# Designing a minibinder against an archaeal FAS1 domain protein

The target is a FAS1 domain-containing protein from Archaea, possibly shown here as a single domain. Its binding site is mostly helical, with adjoining loops, and mixes hydrophobic and charged side chains.

Target sequence: MINQPQSDIMTVLMGMNETDTAKSMMVTGSIDRVLSRGTHTVFAPGETVIREMDADREQISALTNYMHTANQTMQGFITDSMVMPADMARGKTITMLNGKTLSASSKDGTLMLDGARITRAIQATNGMIYVIDSIPGQ

The 71-residue minibinder faces this site with two helices.

Starting binder: SRDELKTHLHYLEVAKKALQKREARLIENIEELTEDDAEEKSENIRVLEKVRIQIPFLQIQIDAAREELAA

The predicted pose of the binder on its target:
Amino acid sequence: MINQPQSDIMTVLMGMNETDTAKSMMVTGSIDRVLSRGTHTVFAPGETVIREMDADREQISALTNYMHTANQTMQGFITDSMVMPADMARGKTITMLNGKTLSASSKDGTLMLDGARITRAIQATNGMIYVIDSIPGQ
Amino acid sequence: SRDELKTHLHYLEVAKKALQKREARLIENIEELTEDDAEEKSENIRVLEKVRIQIPFLQIQIDAAREELAA
């Protein structure tokens, strides 16, 4: 099937198999409401990244604390603009919703975000989704 | 709004179903690994523990959203 994007970011993410933990955190942190308006780019952690995310704050003892932590964590993986693969390859500096800045690049034809490999890029009707295989910034 | 809440509830339900599927796959993988795969087995157990924490939290949110929609 060769199509223009037919689905928004949340619909695409909810249908992806490799982002189970990321989609859980996105919904728990009410990120679906953030993404409902405007254009965004989401750098979705793949399942291998979950090992590296600091879920050892296992002392999440209340739902409210977990919801806040999920929101804050996922804001570090989202920006309020359409970042196309060409922008990534050109070496754009990207400011995330939490104010953190990350540097895009390309190495041997593979898109990178501060050392994290982009394993998949999907265009949605309201932005871009990139799947990452490690935590950016190391 | 009620429409936004209904959409959010749908996403919660999808996210929970996805994690339940992943939980089942992790259990199956752990059962298939041998003593020669100890590091991989330990890693899968650790991930499984994290998934098992998330599922009840999603359920609590689902229950809350359903209650709000029923009011």

Every structure and binding effect here is computed rather than measured. Each variant is compared with the parent sequence, meaning the best design so far, and all swaps are in the binder.

## 1. Positions 18 and 58

What happens to predicted binding if we go with A18L/L58F? It gets much weaker. Binder Ala18 on the first helix only grazes target Asp20 and Lys23, as Leu58 on the second does target Ser24 and Thr28. Larger side chains may crowd these edges, but the variant cannot be placed reliably.

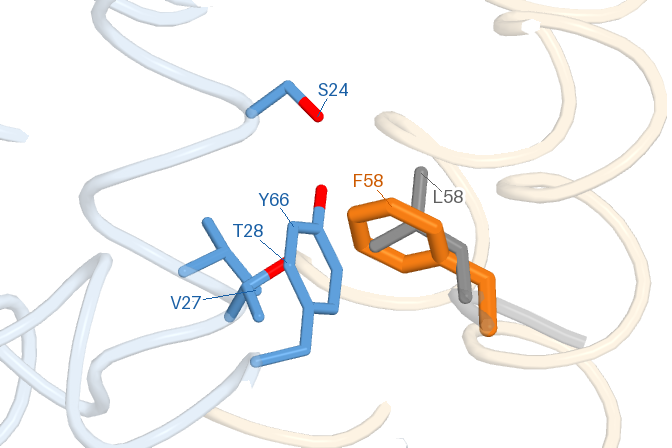
L58F near target Ser24, Val27, Thr28 and Tyr66, with the old side chain gray, the new one orange and target residues blue. These views use one predicted model apiece and draw its polar contacts as dashes; some don't hold up in repeat predictions, and the text doesn't count them.

## 2. Positions 19, 46, 54 and 61

If L19R/R46S/Q54N/Q61E went into the binder, would the modelled complex be more or less stable? Less stable. Binder Arg19 gains a salt bridge to target Asp20, and Asn54 hydrogen-bonds to target Ser24 and Tyr66. However, Glu61 loses the glutamine's hydrogen bond to target Thr28, which may outweigh those gains. Position 46 makes no lasting contact either way.

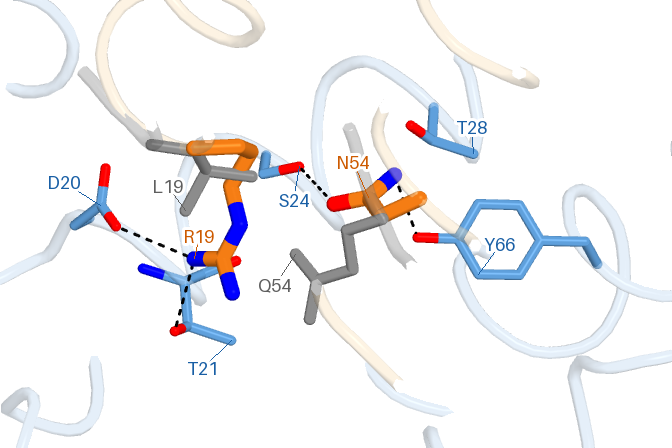
Q54N and L19R near target Asp20, Thr21, Ser24, Thr28 and Tyr66.

## 3. Positions 19, 47, 54 and 65

Does L19V/V47L/Q54L/A65L damage the interface? Yes, predicted binding suffers. The swaps shorten the side chain against target Asp20, enlarge one near target Arg51 and remove the amide that hydrogen-bonds to target Ser24. Binder Ala65 has no lasting contact to lose. The variant's placement is too uncertain to show which change matters.

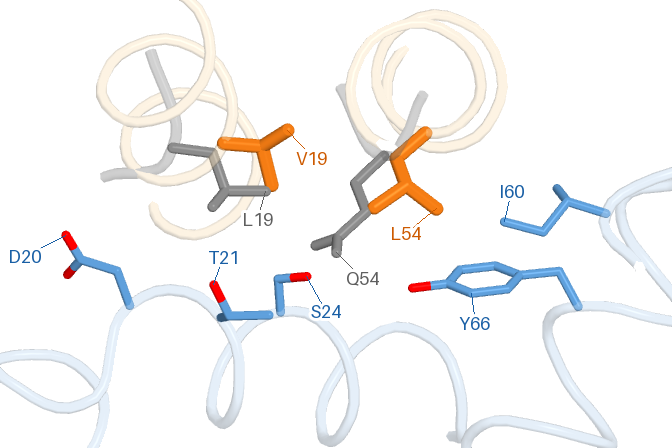
Q54L and L19V near target Asp20, Thr21, Ser24, Ile60 and Tyr66.

## 4. Positions 4 and 15

Is the E4D/A15P variant predicted to be a stronger binder? No, it is far weaker. Binder Glu4 only brushes target Arg37, and Ala15 sits lightly against target Lys23 and Ser24. No dependable complex emerges, but proline lacks the backbone NH that a helix needs and may distort the first helix.

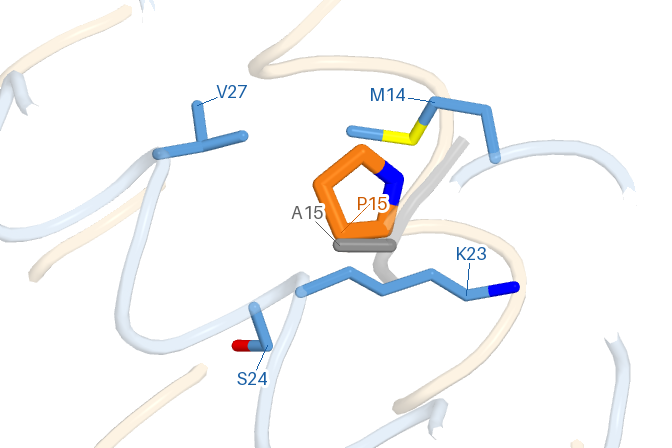
A15P near target Met14, Lys23, Ser24 and Val27.

## 5. Positions 8 and 43

Is H8R/E43L a gain-of-affinity pair of swaps? Yes, predicted affinity improves, and this becomes the parent sequence. Binder His8 hydrogen-bonds to target Asp32, whereas the longer, charged Arg8 forms a salt bridge with it and bonds to the backbone of target Val27. Leu43 gives up the glutamate's salt bridge to target Arg51 but still rests against it. Binder Glu40 takes over that pairing, which may explain why leucine fits.

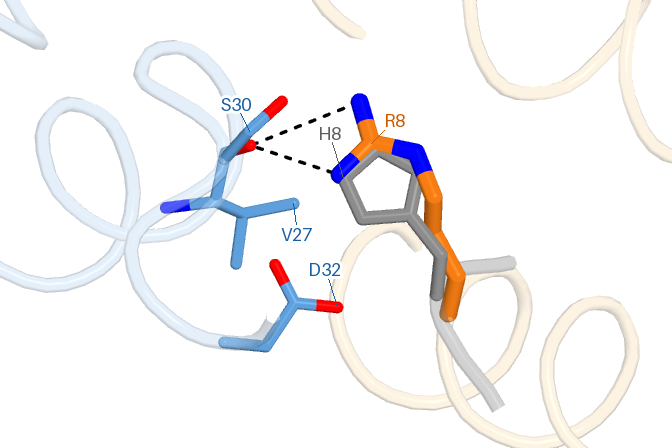
H8R near target Val27, Ser30 and Asp32.

## 6. Positions 47 and 54

Would V47L/Q54R leave the binder holding the target any differently from the parent sequence? Yes, much more strongly in the prediction, and both swaps carry forward. Binder Gln54 rests against target Tyr66. Arg54 adds a hydrogen bond to it and a salt bridge to target Asp54. Leu47, like the valine, lies against target Arg51 and Asp54. The new polar contacts are a plausible cause, though neither swap is tested alone.

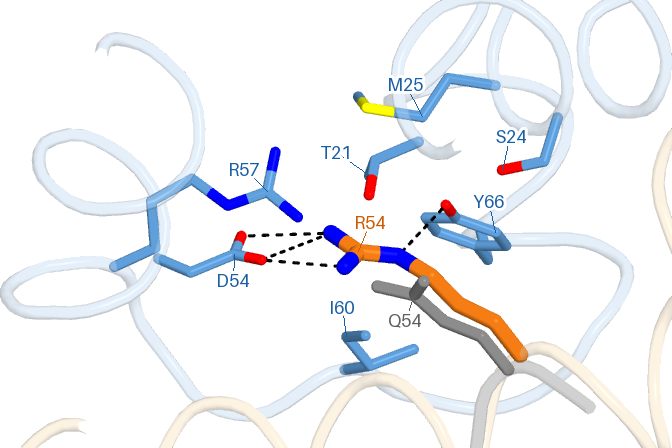
Q54R near target Thr21, Ser24, Met25, Asp54, Arg57, Ile60 and Tyr66.

## 7. Positions 21 and 50

What does K21R/K50I do to predicted binding? It weakens it. Binder Arg21 keeps the lysine's salt bridge to target Asp20, though near the positive target Lys23. Ile50 gains hydrophobic contact with target Ile60 and Leu63 but cannot make the lysine's hydrogen bond to the backbone of target Arg57. That loop may prefer a polar partner.

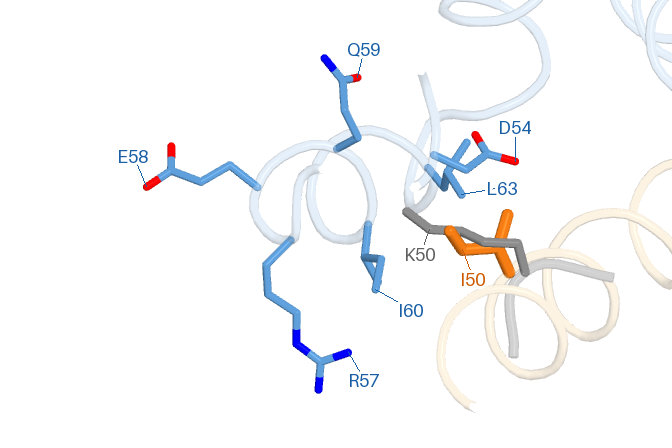
K50I near target Asp54, Arg57, Glu58, Gln59, Ile60 and Leu63.

## 8. Positions 12, 18, 21 and 53

With L12F/A18G/K21R/I53V, is the modelled complex more or less stable? More stable, and this is the new parent sequence. Binder Arg21 now hydrogen-bonds to target Asn17 as well as pairing with Asp20. Phe12 covers target Val27 as leucine did, Gly18 eases away from target Asp20, and Val53 settles against target Ile60. K21R also appears in the weaker variant 7, so its own contribution is unclear.

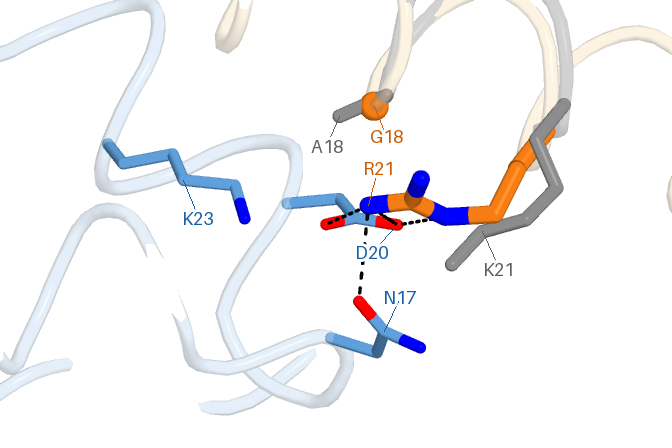
K21R and A18G near target Asn17, Asp20 and Lys23.

## 9. Positions 11, 12, 46 and 47

Does Y11F/F12L/R46T/L47D harm the interface? Yes, predicted binding suffers badly. Binder Phe11 retains the tyrosine's contacts with target Met10, Met14, Val27 and Asp32, and Leu12 still meets target Val27. Thr46 loses the arginine's bond to the backbone of target Ala55. Asp47 pairs with target Arg51 but gives up the leucine's packing. These second-helix losses may be responsible.

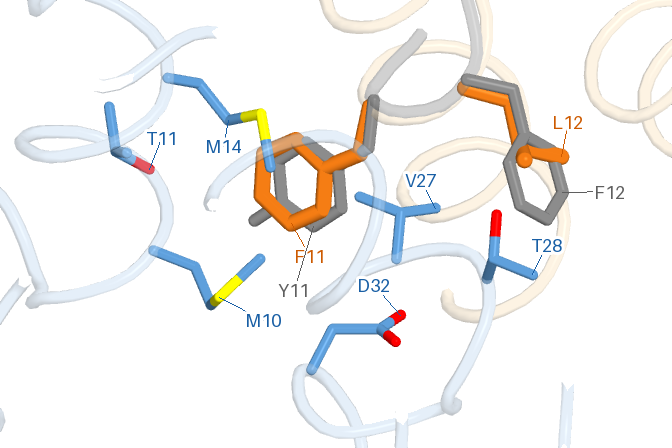
Y11F and F12L near target Met10, Thr11, Met14, Val27, Thr28 and Asp32.

## 10. Positions 50 and 53

Is K50I/V53F expected to bind more strongly? No, much more weakly. In this parent sequence, binder Lys50 hydrogen-bonds to the backbone of target Asp54, Asp56 and Glu58 and forms a salt bridge with Asp56. Isoleucine has no amino group to do either, which probably contributes. Phe53 touches target Ile60 as valine did.

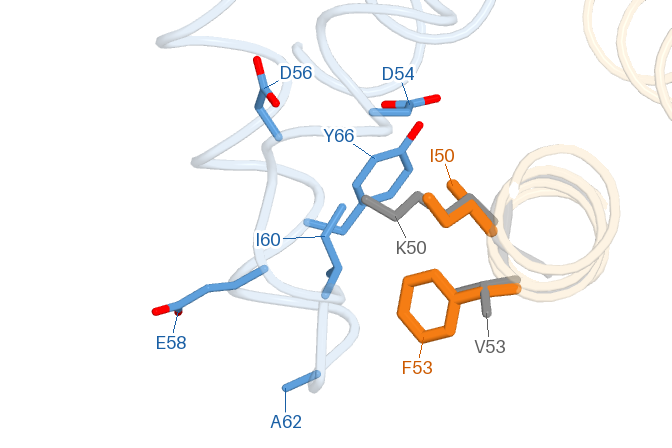
K50I and V53F near target Asp54, Asp56, Glu58, Ile60, Ala62 and Tyr66.

## 11. Positions 19 and 22

Does L19N/R22K gain affinity? No, it sharply reduces predicted affinity. Binder Asn19 trades the leucine's packing against target Thr21 and Ser24 for a hydrogen bond to Ser24. Lys22 bonds to target Thr21 but loses the arginine's salt bridge to target Glu47. Keeping the charge may not replace arginine's reach.

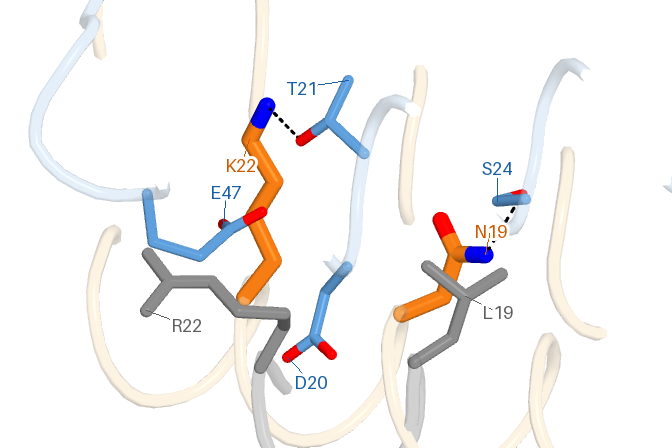
R22K and L19N near target Asp20, Thr21, Ser24 and Glu47.

## 12. Positions 50, 51, 57 and 66

Would K50M/V51T/F57V/R66K bind any differently from the parent sequence? Yes, more weakly in the model. Binder Met50 keeps the packing against target Asp54 and Ile60 but none of the lysine's polar bonds. Val57 leaves target Ala62 and Leu63, which the phenylalanine covers, and meets Tyr66 and Met67. Either loss could matter, while binder positions 51 and 66 make no lasting contact.

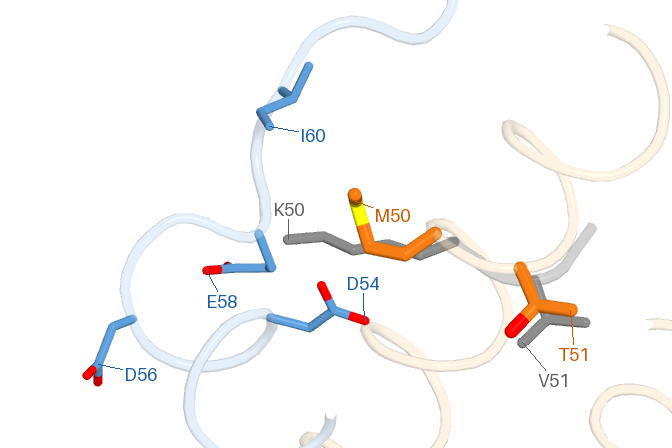
K50M and V51T near target Asp54, Asp56, Glu58 and Ile60.

## 13. Positions 12, 19, 46 and 61

What happens to predicted binding with F12I/L19I/R46M/Q61E? It falls steeply. Both new isoleucines keep their predecessors' partners, but binder Met46 loses the backbone bond to target Ala55. Glu61 loses the bonds to the side chain and backbone of target Thr28, perhaps because glutamate cannot donate hydrogen bonds as glutamine does.

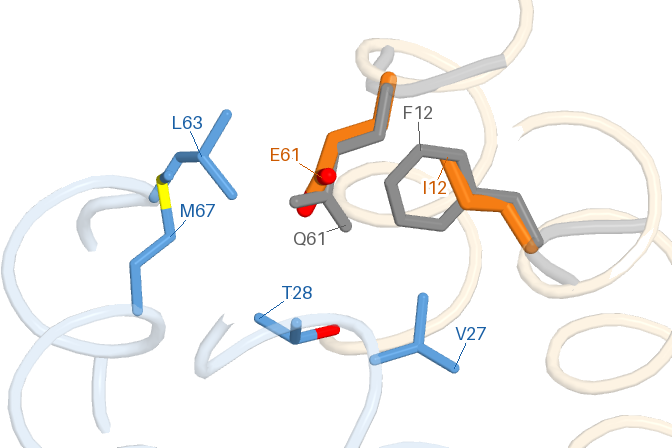
Q61E and F12I near target Val27, Thr28, Leu63 and Met67.

## 14. Positions 21 and 43

If R21K/L43A went in, would the modelled complex be more or less stable? Far less stable. Binder Lys21 still pairs with target Asp20 but no longer reaches Asn17. Ala43 loses the leucine's contact with target Arg51 and Ala55, only skimming Ile50. The smaller side chains seem to leave both patches less well covered.

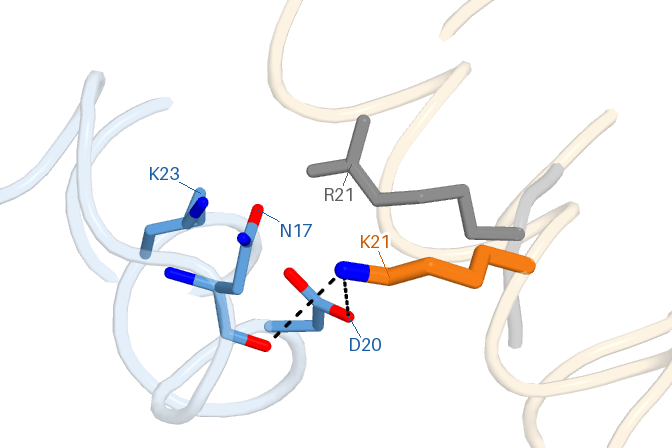
R21K near target Asn17, Asp20 and Lys23.

## 15. Positions 19, 50, 57 and 60

Does L19G/K50D/F57I/I60Q damage the interface? Yes, predicted binding suffers heavily. The variant has no trustworthy placement, so the reasons are tentative. Binder Asp50 would bring negative charge toward target Asp54 and Asp56. Gly19 removes the side chain over target Thr21 and Ser24, while Ile57 and Gln60 reduce the hydrophobic surface facing target Leu63.

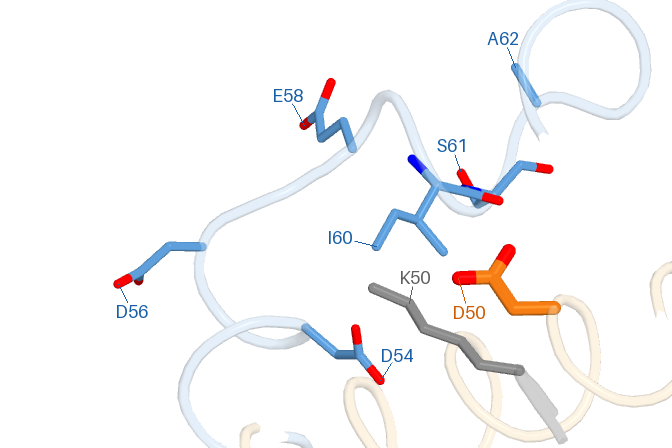
K50D near target Asp54, Asp56, Glu58, Ile60, Ser61 and Ala62.

## 16. Positions 15, 21, 22 and 40

Is A15M/R21F/R22K/E40K a stronger binder in the prediction? No, it is much weaker, and its position on the target is uncertain. Binder Phe21 cannot form a salt bridge with target Asp20, Lys22 may again miss target Glu47, and Lys40 could repel target Arg51. Met15 also adds bulk against target Ser24.

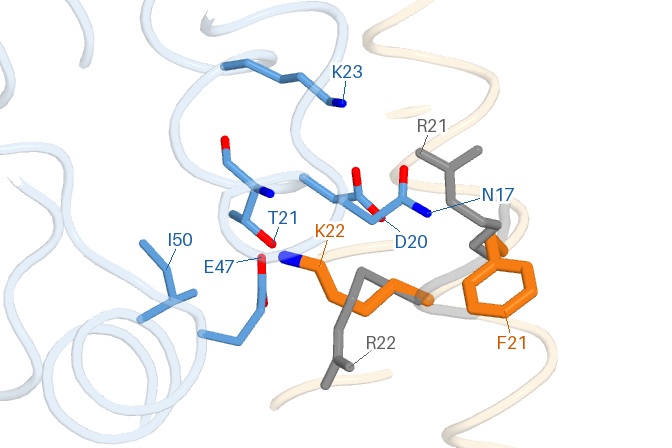
R22K and R21F, laid onto the earlier design's pose, near target Asn17, Asp20, Thr21, Lys23, Glu47 and Ile50.

## 17. Positions 15 and 46

Does A15I/R46Q raise affinity? No, predicted affinity drops greatly. Binder Ile15 reaches beyond target Ser24 to Met14, Lys23 and Val27, but binder Leu19 loses target Thr21 and Ser24, suggesting that the bulk wedges the helices apart. Gln46 also loses the arginine's hold on target Ala55 and Arg57.

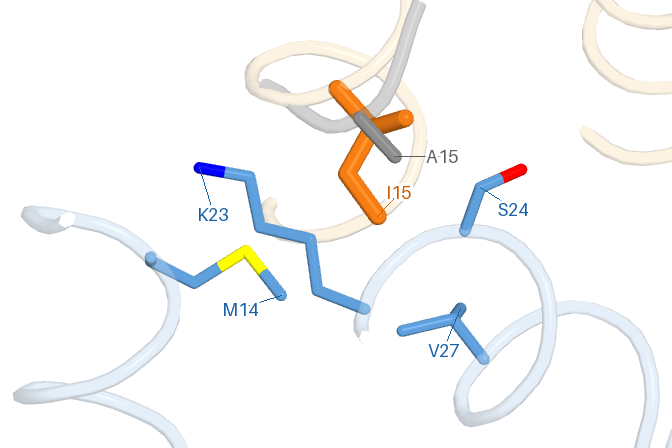
A15I near target Met14, Lys23, Ser24 and Val27.

## 18. Positions 7 and 50

Would T7R/K50M change how the binder holds the target? Yes, predicted binding is far weaker. Binder position 7 makes no lasting contact before or after. Met50 touches only target Ile60, without the lysine's backbone bonds or its salt bridge to target Asp56. As in the other variants at this position, losing the amino group looks costly.

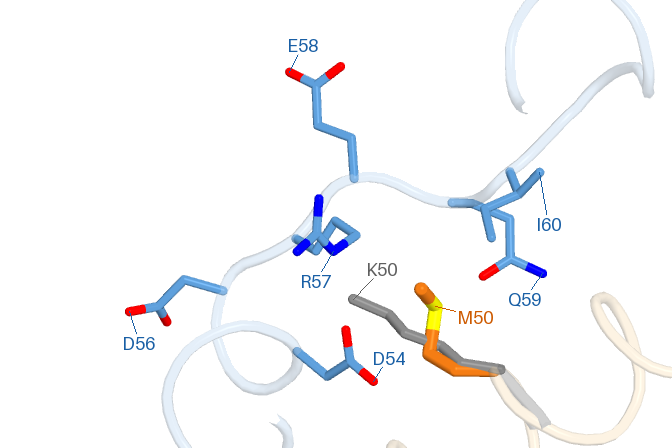
K50M near target Asp54, Asp56, Arg57, Glu58, Gln59 and Ile60.

## What this target wants from a binder

The best design is variant 8, which carries H8R/L12F/A18G/K21R/E43L/V47L/I53V/Q54R. It is predicted to bind far better than the starting binder, with a confidently modelled interface.

Final binder: SRDELKTRLHYFEVAKKGLQRREARLIENIEELTEDDAEEKSLNIRLLEKVRVRIPFLQIQIDAAREELAA

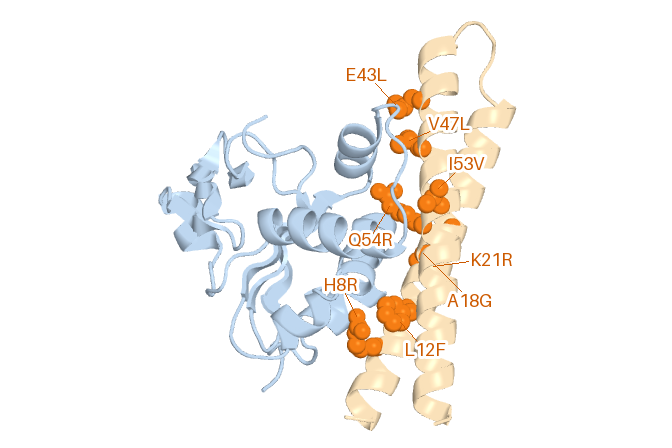
The whole final complex, with the target pale blue, the binder pale orange and side chains that differ from the start as orange spheres.

The predictions favor long, positive side chains facing the target's acidic residues. Binder Arg8 pairs with target Asp32, Arg21 with Asp20, Arg22 with Glu47, and Arg54 with Asp54. Binder Lys50 ties into target Asp56 and the surrounding backbone, and every variant replacing it fares worse. Binder Arg46 and Gln61 donate hydrogen bonds to target Ala55 and Thr28, while binder Glu40 balances target Arg51.

They also favor well-fitted hydrophobic packing. Binder Tyr11 and Phe12 cover the patch around target Val27, and Leu19 lies over target Thr21 and Ser24. Binder Leu43 and Leu47 flank target Arg51, while Val53, Phe57 and Ile60 cover the region of target Ile60, Leu63 and Tyr66. Binder positions 15 and 18 appear best kept small.

Because the swaps come in groups, these preferences are inferences. The predictions argue against bulk or proline at binder position 15, nonpolar or acidic residues at 50, glutamate at 61, lysine at 22, and replacing Leu19, Arg46 or Phe57.